Tuning a nanobody against sulfur reduction protein DsrE

The target, DsrE: MKLAIILNTNDPETAWNALRLAHRAVQEKDTVSVFLLGNGVELEQIQSDQFKVQDMLKQYIEASGEILACGTCLKSRGMTEGSQSCPASNLDTLYKLIKKSDKVLTF

The starting nanobody: QLQLVESGGGLVQAGGSLRLSCTASGSTRRMGWFRQGPGKEREFVAYILVDFGATYYADSVKGRFTISRDNAKNTLYLQMNSLKSEDTAVYYCAAVEKGASPGDYVWGKGTRVTVSS

This is the structural model for those sequences.
């Protein structure tokens, strides 16, 4: 299955659950891409003792999960150099990603 | 080790077109093109997500360049139209292998494109 997951928030529990599902899907041999929009572009900066977002992100990346970040959203937050782990992208790429996916989930 | 072989570079007049090719020897999840102009740093041109087919372009080439891939031939293409002198550069194919970290590009040797005015 081709799965696209859109993360729109920096809420630790929401991001953690989105990443847990994304990682599970990669383990099932699905093709997965996580696309970061809005506050979701802050994913690598989320710190929470209760929800180990950074640990789950590391596991997802190590399992060859793809992750992309909205460049406009990064620029509006002064994050134009962003994460080395998350290549920049845009709305046009997201549209093509949605069109090619079997399932699209938003968090 | 993944190998990338570029071809298609050459001399072309401004306003002209050129098509670059890059053949990969193994499985990839993201492929793209970068370029390095005279006296400049290497800059991003375009990428494609291999399994999704979704594409992304640098602003400087959007609308003029088209990235595409032939899955059966494991070959990446860059169709370059409406070429400008600013497009003169060595163009490098780059790819991320399946299983590799997102920033771990494997690089081709490059193919030179010269746009004459």
């Amino acid at each position: 299955m081709k799965l696209a997951i859109i993360l729109n928030t920096n809420d630790p529990e929401t991001a953690w659950n989105a990443l847990r599902l994304a990682h599970r899907a990669v383990q099932e041999k699905d093709t997965v891409s996580v696309f970061l929009l809005g506050n979701g572009v802050e994913l690598e900066q989320i710190q929470s003792d209760q929800f180990k977002v950074q640990d789950m992100l590391k596991q997802y990346i190590e399992a060859s999960g793809e992750i992309l970040a909205c460049g406009t959203c990064l620029k509006s937050r002064g994050m134009t150099e962003g994460s080395q782990s998350c290549p920049a992208s845009n709305l046009d790429t997201l549209y093509k990603l949605i069109k090619k996916s079997d399932k699209v989930l938003t968090f | 080790q993944l190998q990338l072989v570029e071809s298609g570079g050459g001399l072309v007049q401004a306003g002209g077109s050129l098509r670059l090719s890059c053949t990969a020897s193994g499985s990839t999840r993201r492929m793209g093109w970068f370029r390095q102009g005279p006296g400049k740093e290497r800059e991003f041109v375009a990428y494609i997500l291999v399994d999704f087919g979704a594409t992304y372009y640098a602003d400087s080439v959007k609308g003029r360049f088209t990235i595409s891939r032939d899955n059966a031939k494991n070959t990446l293409y860059l169709q370059m139209n409406s070429l400008k002198s600013e497009d003169t550069a060595v163009y490098y194919c780059a790819a991320v292998e399946k299983g590799a970290s997102p920033g771990d590009y494997v690089w081709g040797k490059g193919t030179r494109v010269t746009v004459s005015s």

The target site spans helices (I61, E62, T93, K96, L97, K100), strands (K2, T31 to S33, E66, L68) and loops (S64, Q84, S85, P87 to N90). Numbering runs sequentially along each chain rather than following an antibody scheme. All structures here are computed, so every effect on binding is a prediction, not a measurement.

1. Is predicted binding tighter or looser after A54V+G103R? Binder A54 rests against target K96 and L97, while binder G103 grazes target Q84. Neither, really, is predicted. V54 trades target L97 for K100 and R103 leans on target Q84, but hydrogen bonds to target K2 and K96 disappear. Gains and losses may cancel.

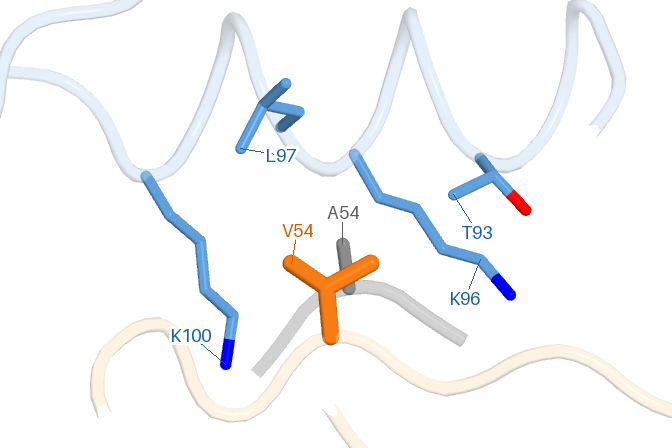
A54V beside target T93, K96, L97 and K100, with the old side chain gray, the new one orange and target residues blue. These views use one predicted model apiece and draw its polar contacts as dashes; the text counts only contacts that most of the models share.

2. Would the nanobody be predicted to bind better or worse with G103A alone, at the glycine that grazes target Q84? Neither, it is expected to be similar. The added methyl settles against Q84, probably too small a gain to matter.

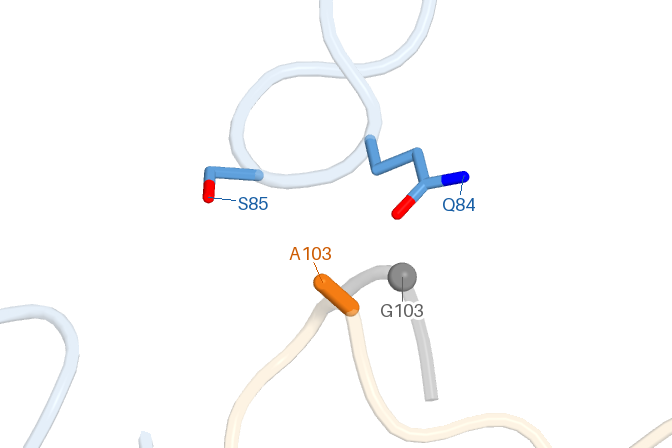
G103A near target Q84 and S85.

3. Can you predict the consequence of R29N? Binder R29 forms a salt bridge with target E66, touches target S64 and hydrogen-bonds to its backbone. Probably no change in modelled engagement. N29 makes no lasting contact, while binder Y47 picks up target P87. In this parent, the arginine seems dispensable.

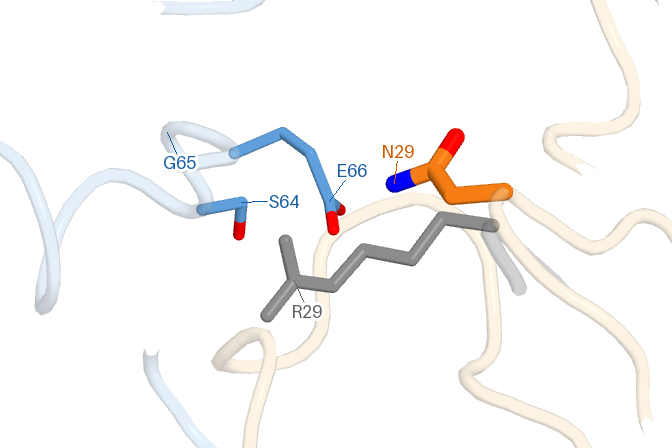
R29N near target S64, G65 and E66.

4. Can A54V+S101P be regarded as beneficial? Binder A54 lies against target K96 and L97, and binder S101 has no stable partner. No, it is predicted to be inconsequential. V54 adds target T93 and P101 skims target I61, but the extra contact apparently buys little. The starting design remains the parent.

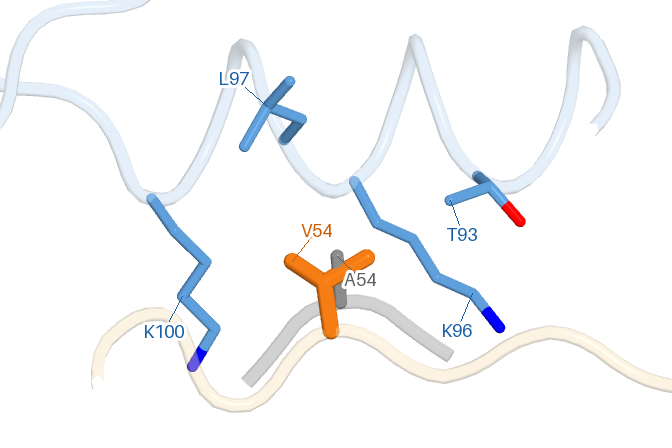
A54V with target T93, K96, L97 and K100.

5. Is the binder expected to attach better after G53D, at a glycine with no regular target contact? Yes, it is predicted to attach better, and this variant becomes the parent. D53 only brushes target K96 and K100, but its negative charge plausibly complements those lysines. Elsewhere, binder K62 gains a salt bridge with target D92, binder R30 and Y47 meet target P87, and binder A54 leaves target L97.

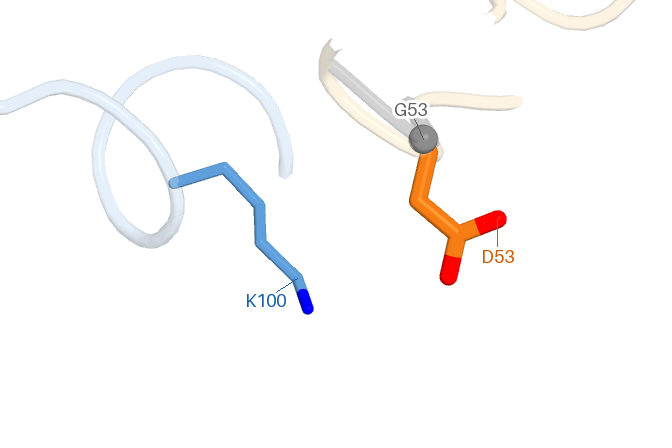
G53D near target K100.

6. What happens to binding in the F52W variant? Binder F52 nestles against target T31, S33, L97 and K100. Predicted binding stays put. W52 keeps those neighbours, adds target V32 and hydrogen-bonds to target S101. The patch appears to accept a larger aromatic ring without rewarding it.

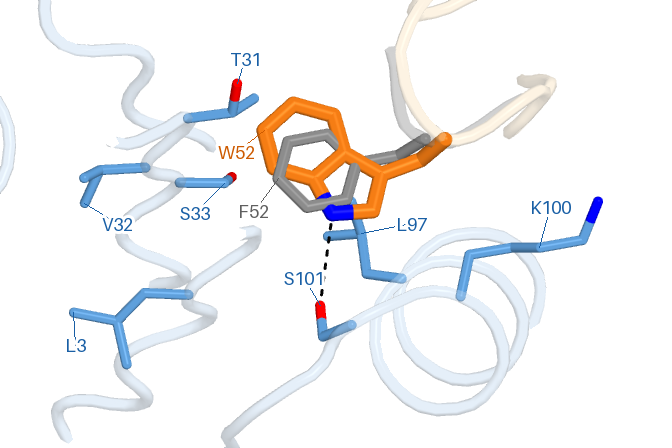
F52W among target T31, V32, S33, L97, K100 and S101.

7. Is modelled binding tighter or looser after R30N? Binder R30 makes a salt bridge with target E66, hydrogen-bonds to the backbone of target Q84 and lies against target P87. Far looser, by prediction, and no reliable bound arrangement emerges. Asparagine, short and neutral, probably cannot link the target's acidic strand residue to the nearby loop as arginine does.

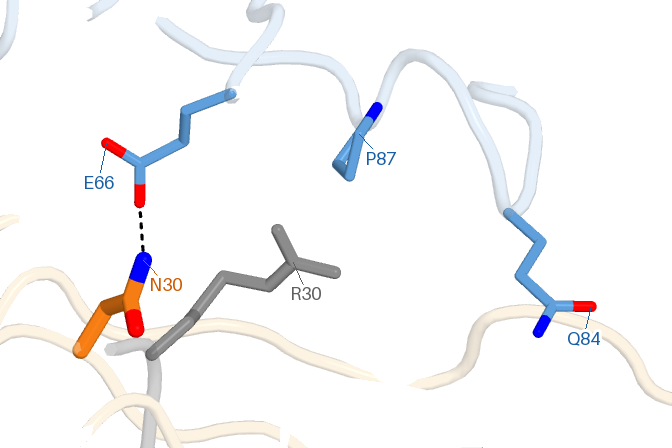
R30N with target E66, Q84 and P87.

8. Would predicted binding be better or worse after P102T+D104Y? Binder P102 sits against target I61 and S85, while binder D104 has no lasting contact. Far better, as computed, and both changes join G53D in the new parent. T102 merely skims target I61, and Y104 rests on target Q84. Binder R29 gains a further hydrogen bond to target S64 and packing against target E66, and binder S101 reaches target E62. The new ring, the lost charge or a loop freed from proline could each contribute.

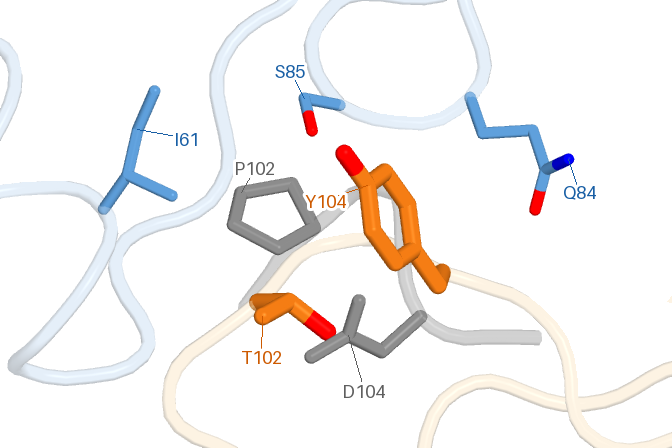
P102T+D104Y near target I61, Q84 and S85, with the old binder laid onto the new pose.

9. What consequence would you predict for F52S+A54Q? Binder F52 covers target T31, V32, S33, L97 and K100, and binder A54 touches target K96. Much weaker engagement is expected, with no convincing placement on the target. Serine probably cannot replace the ring's broad nonpolar surface, although the longer glutamine may share the blame.

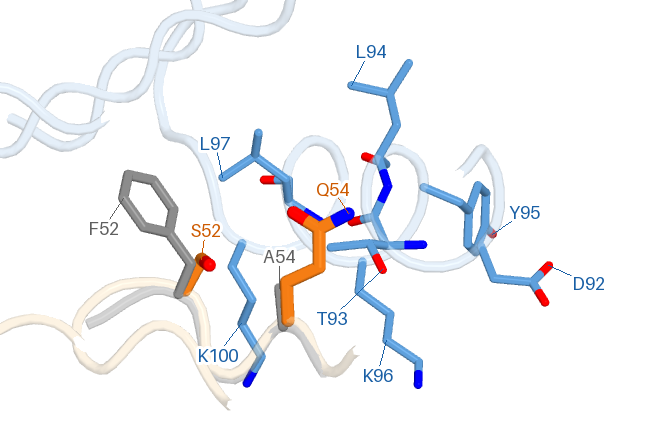
F52S+A54Q laid onto the parent's pose, near target T93, K96, L97 and K100.

10. Is R30S+F52S beneficial? Binder R30 links target E66, Q84 and P87, while binder F52 covers the patch around target T31 and L97. No, it is predicted to be highly detrimental. The binder's position becomes uncertain, plausibly because small polar side chains replace large anchoring ones. Their separate costs cannot be read from this variant.

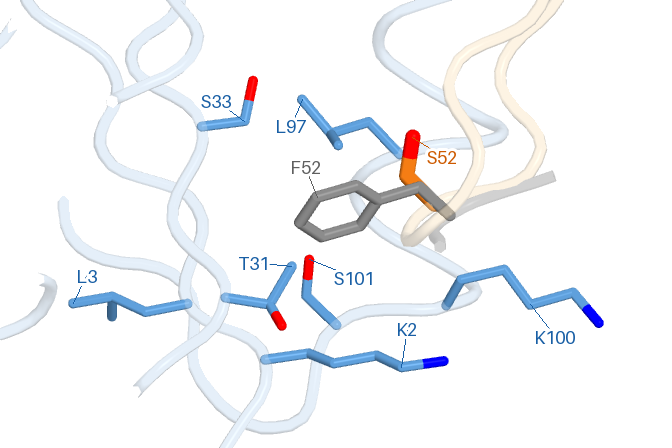
F52S laid onto the parent's pose, near target T31, S33, L97 and K100.

11. Could you say whether the binder is predicted to attach better after Y47F? Binder Y47 touches target P87 and hydrogen-bonds to target S89 and the A88 backbone. No, it is modelled to attach less well. Lacking the hydroxyl, F47 loses those bonds and meets target L68 instead, while binder R30 and Y105 let go of target Q84. The hydroxyl likely helps hold the binder against this target loop.

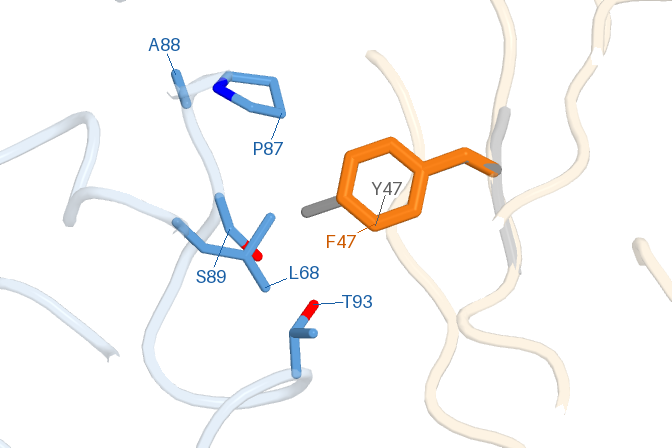
Y47F with target L68, P87, A88 and S89.

12. What happens to binding with R29Y? Binder R29 now hydrogen-bonds to the backbone and side chain of target S64, and lies against target E66 in a salt bridge. Predicted binding goes down sharply. Y29 touches target S64, G65 and E66 without those polar bonds. Binder S101 also leaves target E62, and binder Y105 loses its backbone bond to target Q84. Since R29N was tolerated earlier, either the arginine matters more in this parent or the bulky ring is itself disruptive.

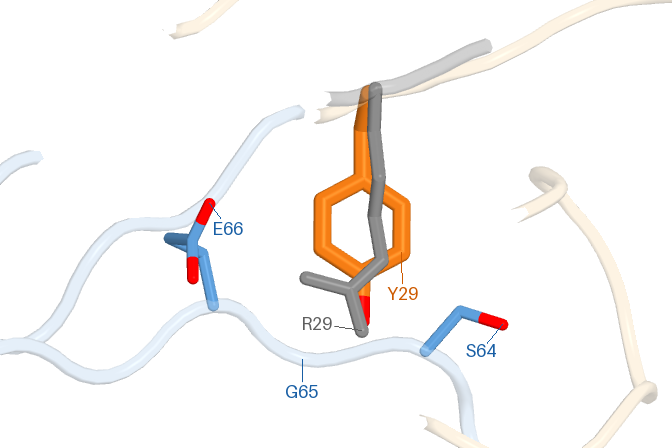
R29Y beside target S64, G65 and E66.

13. Is computed binding tighter or looser after A100S+Y105E? The backbone of binder A100 hydrogen-bonds to target S64, while binder Y105 rests on target Q84 and bonds to it through its own backbone. Much looser is the prediction. S100 only grazes target I61, E105 finds no stable partner, and binder Y104 slips off target Q84. Losing the aromatic ring may unsettle this binder loop, though either change could be responsible.

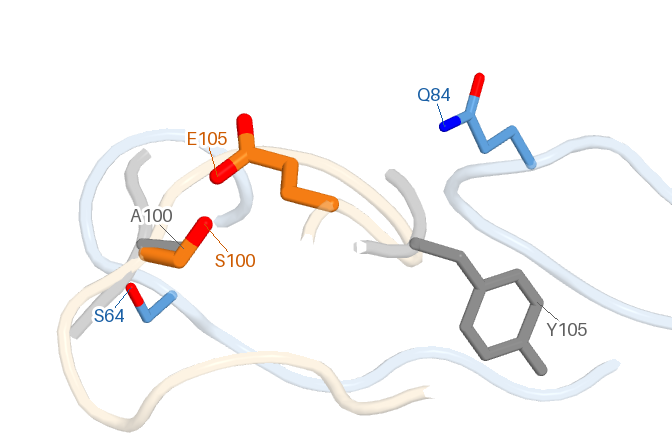
A100S+Y105E with target S64 and Q84.

14. Would the nanobody be expected to bind better or worse after F52D+G103Q? Binder F52 lies across target T31 to S33, L97 and K100, and binder G103 lightly touches target I61, Q84 and S85. Far worse, apparently, with no dependable complex predicted. Burying a charge against a partly nonpolar patch is probably costly, and glutamine may also crowd the glycine's space.

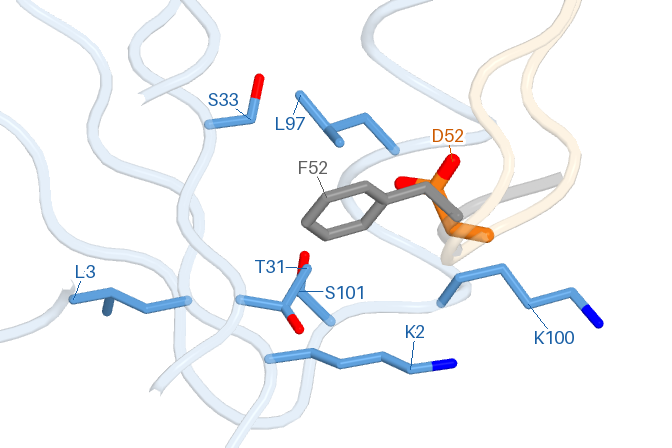
F52D laid onto the parent's pose, near target T31, S33, L97 and K100.

15. What would you predict for R29L+S101R? Binder R29 bonds with target S64 and E66, and binder S101 leans on target E62. Much weaker computed engagement. L29 simply rests on target S64, R101 hardly reaches target I61 and E62, and binder Y105 loses its backbone bond to target Q84. Leucine's side chain cannot make polar bonds, and the new arginine does not seem to compensate, despite the nearby glutamate.

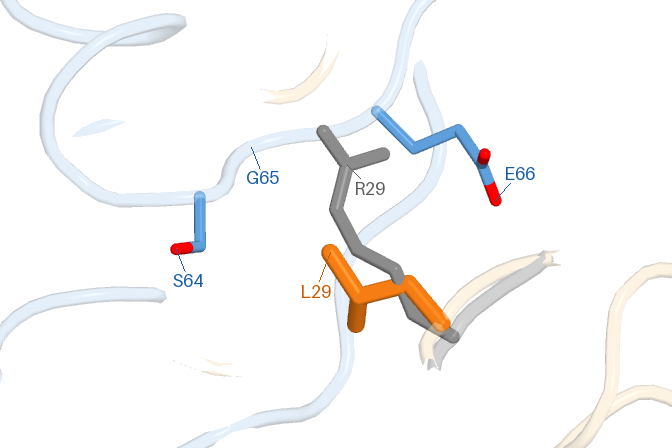
R29L beside target S64, G65 and E66.

16. Can A54T+G103Y be counted as beneficial? Binder A54 touches target K96, and binder G103 skims target I61, Q84 and S85. No, it is predicted to be strongly detrimental, leaving no trustworthy bound structure to explain why. Tyrosine may not fit in this parent's loop, but size alone is a doubtful explanation, since the starting design tolerated A54V+G103R.

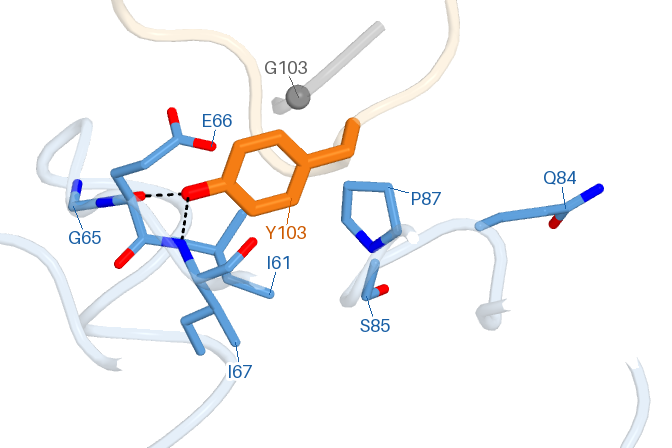
G103Y near target I61, E66, Q84, S85 and P87.

The best design is variant 8, which carries G53D+P102T+D104Y. It has a confidently modelled interface and is predicted to bind far better than the start.

Its sequence: QLQLVESGGGLVQAGGSLRLSCTASGSTRRMGWFRQGPGKEREFVAYILVDFDATYYADSVKGRFTISRDNAKNTLYLQMNSLKSEDTAVYYCAAVEKGASTGYYVWGKGTRVTVSS

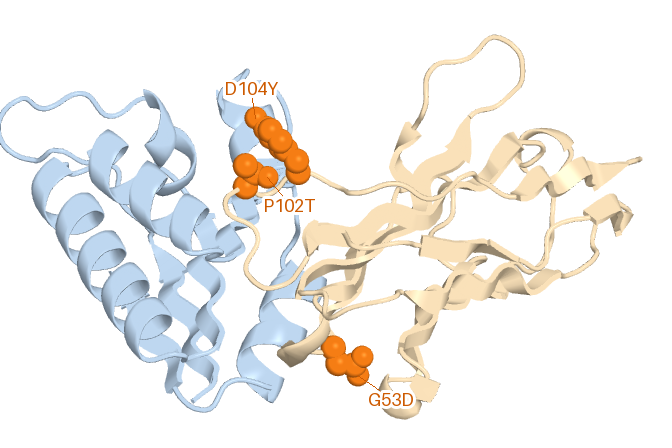
The final complex, with the target pale blue, the binder pale orange and the changed side chains as orange spheres.

The predictions favor a binder with a long, positive side chain at position 30 to reach target E66, and a tyrosine at 47 whose hydroxyl bonds to target A88 and S89. They also favor an aromatic ring, phenylalanine or tryptophan, at binder position 52 over target T31 to S33 and L97, with an aspartate at 53 near the target's lysines. Binder T102 and Y104 are favored as a pair. With them in place, it seems best to keep binder R29 at target S64 and E66, binder A100 at target S64, and binder Y105 at target Q84.

The predictions argue against shortening binder R30 or removing the Y47 hydroxyl. Small polar or acidic residues at 52 and bulky ones at 103 also look risky in the final design, though that evidence comes only from combined changes. Extra contact alone, as with F52W or G103A, brings no predicted gain.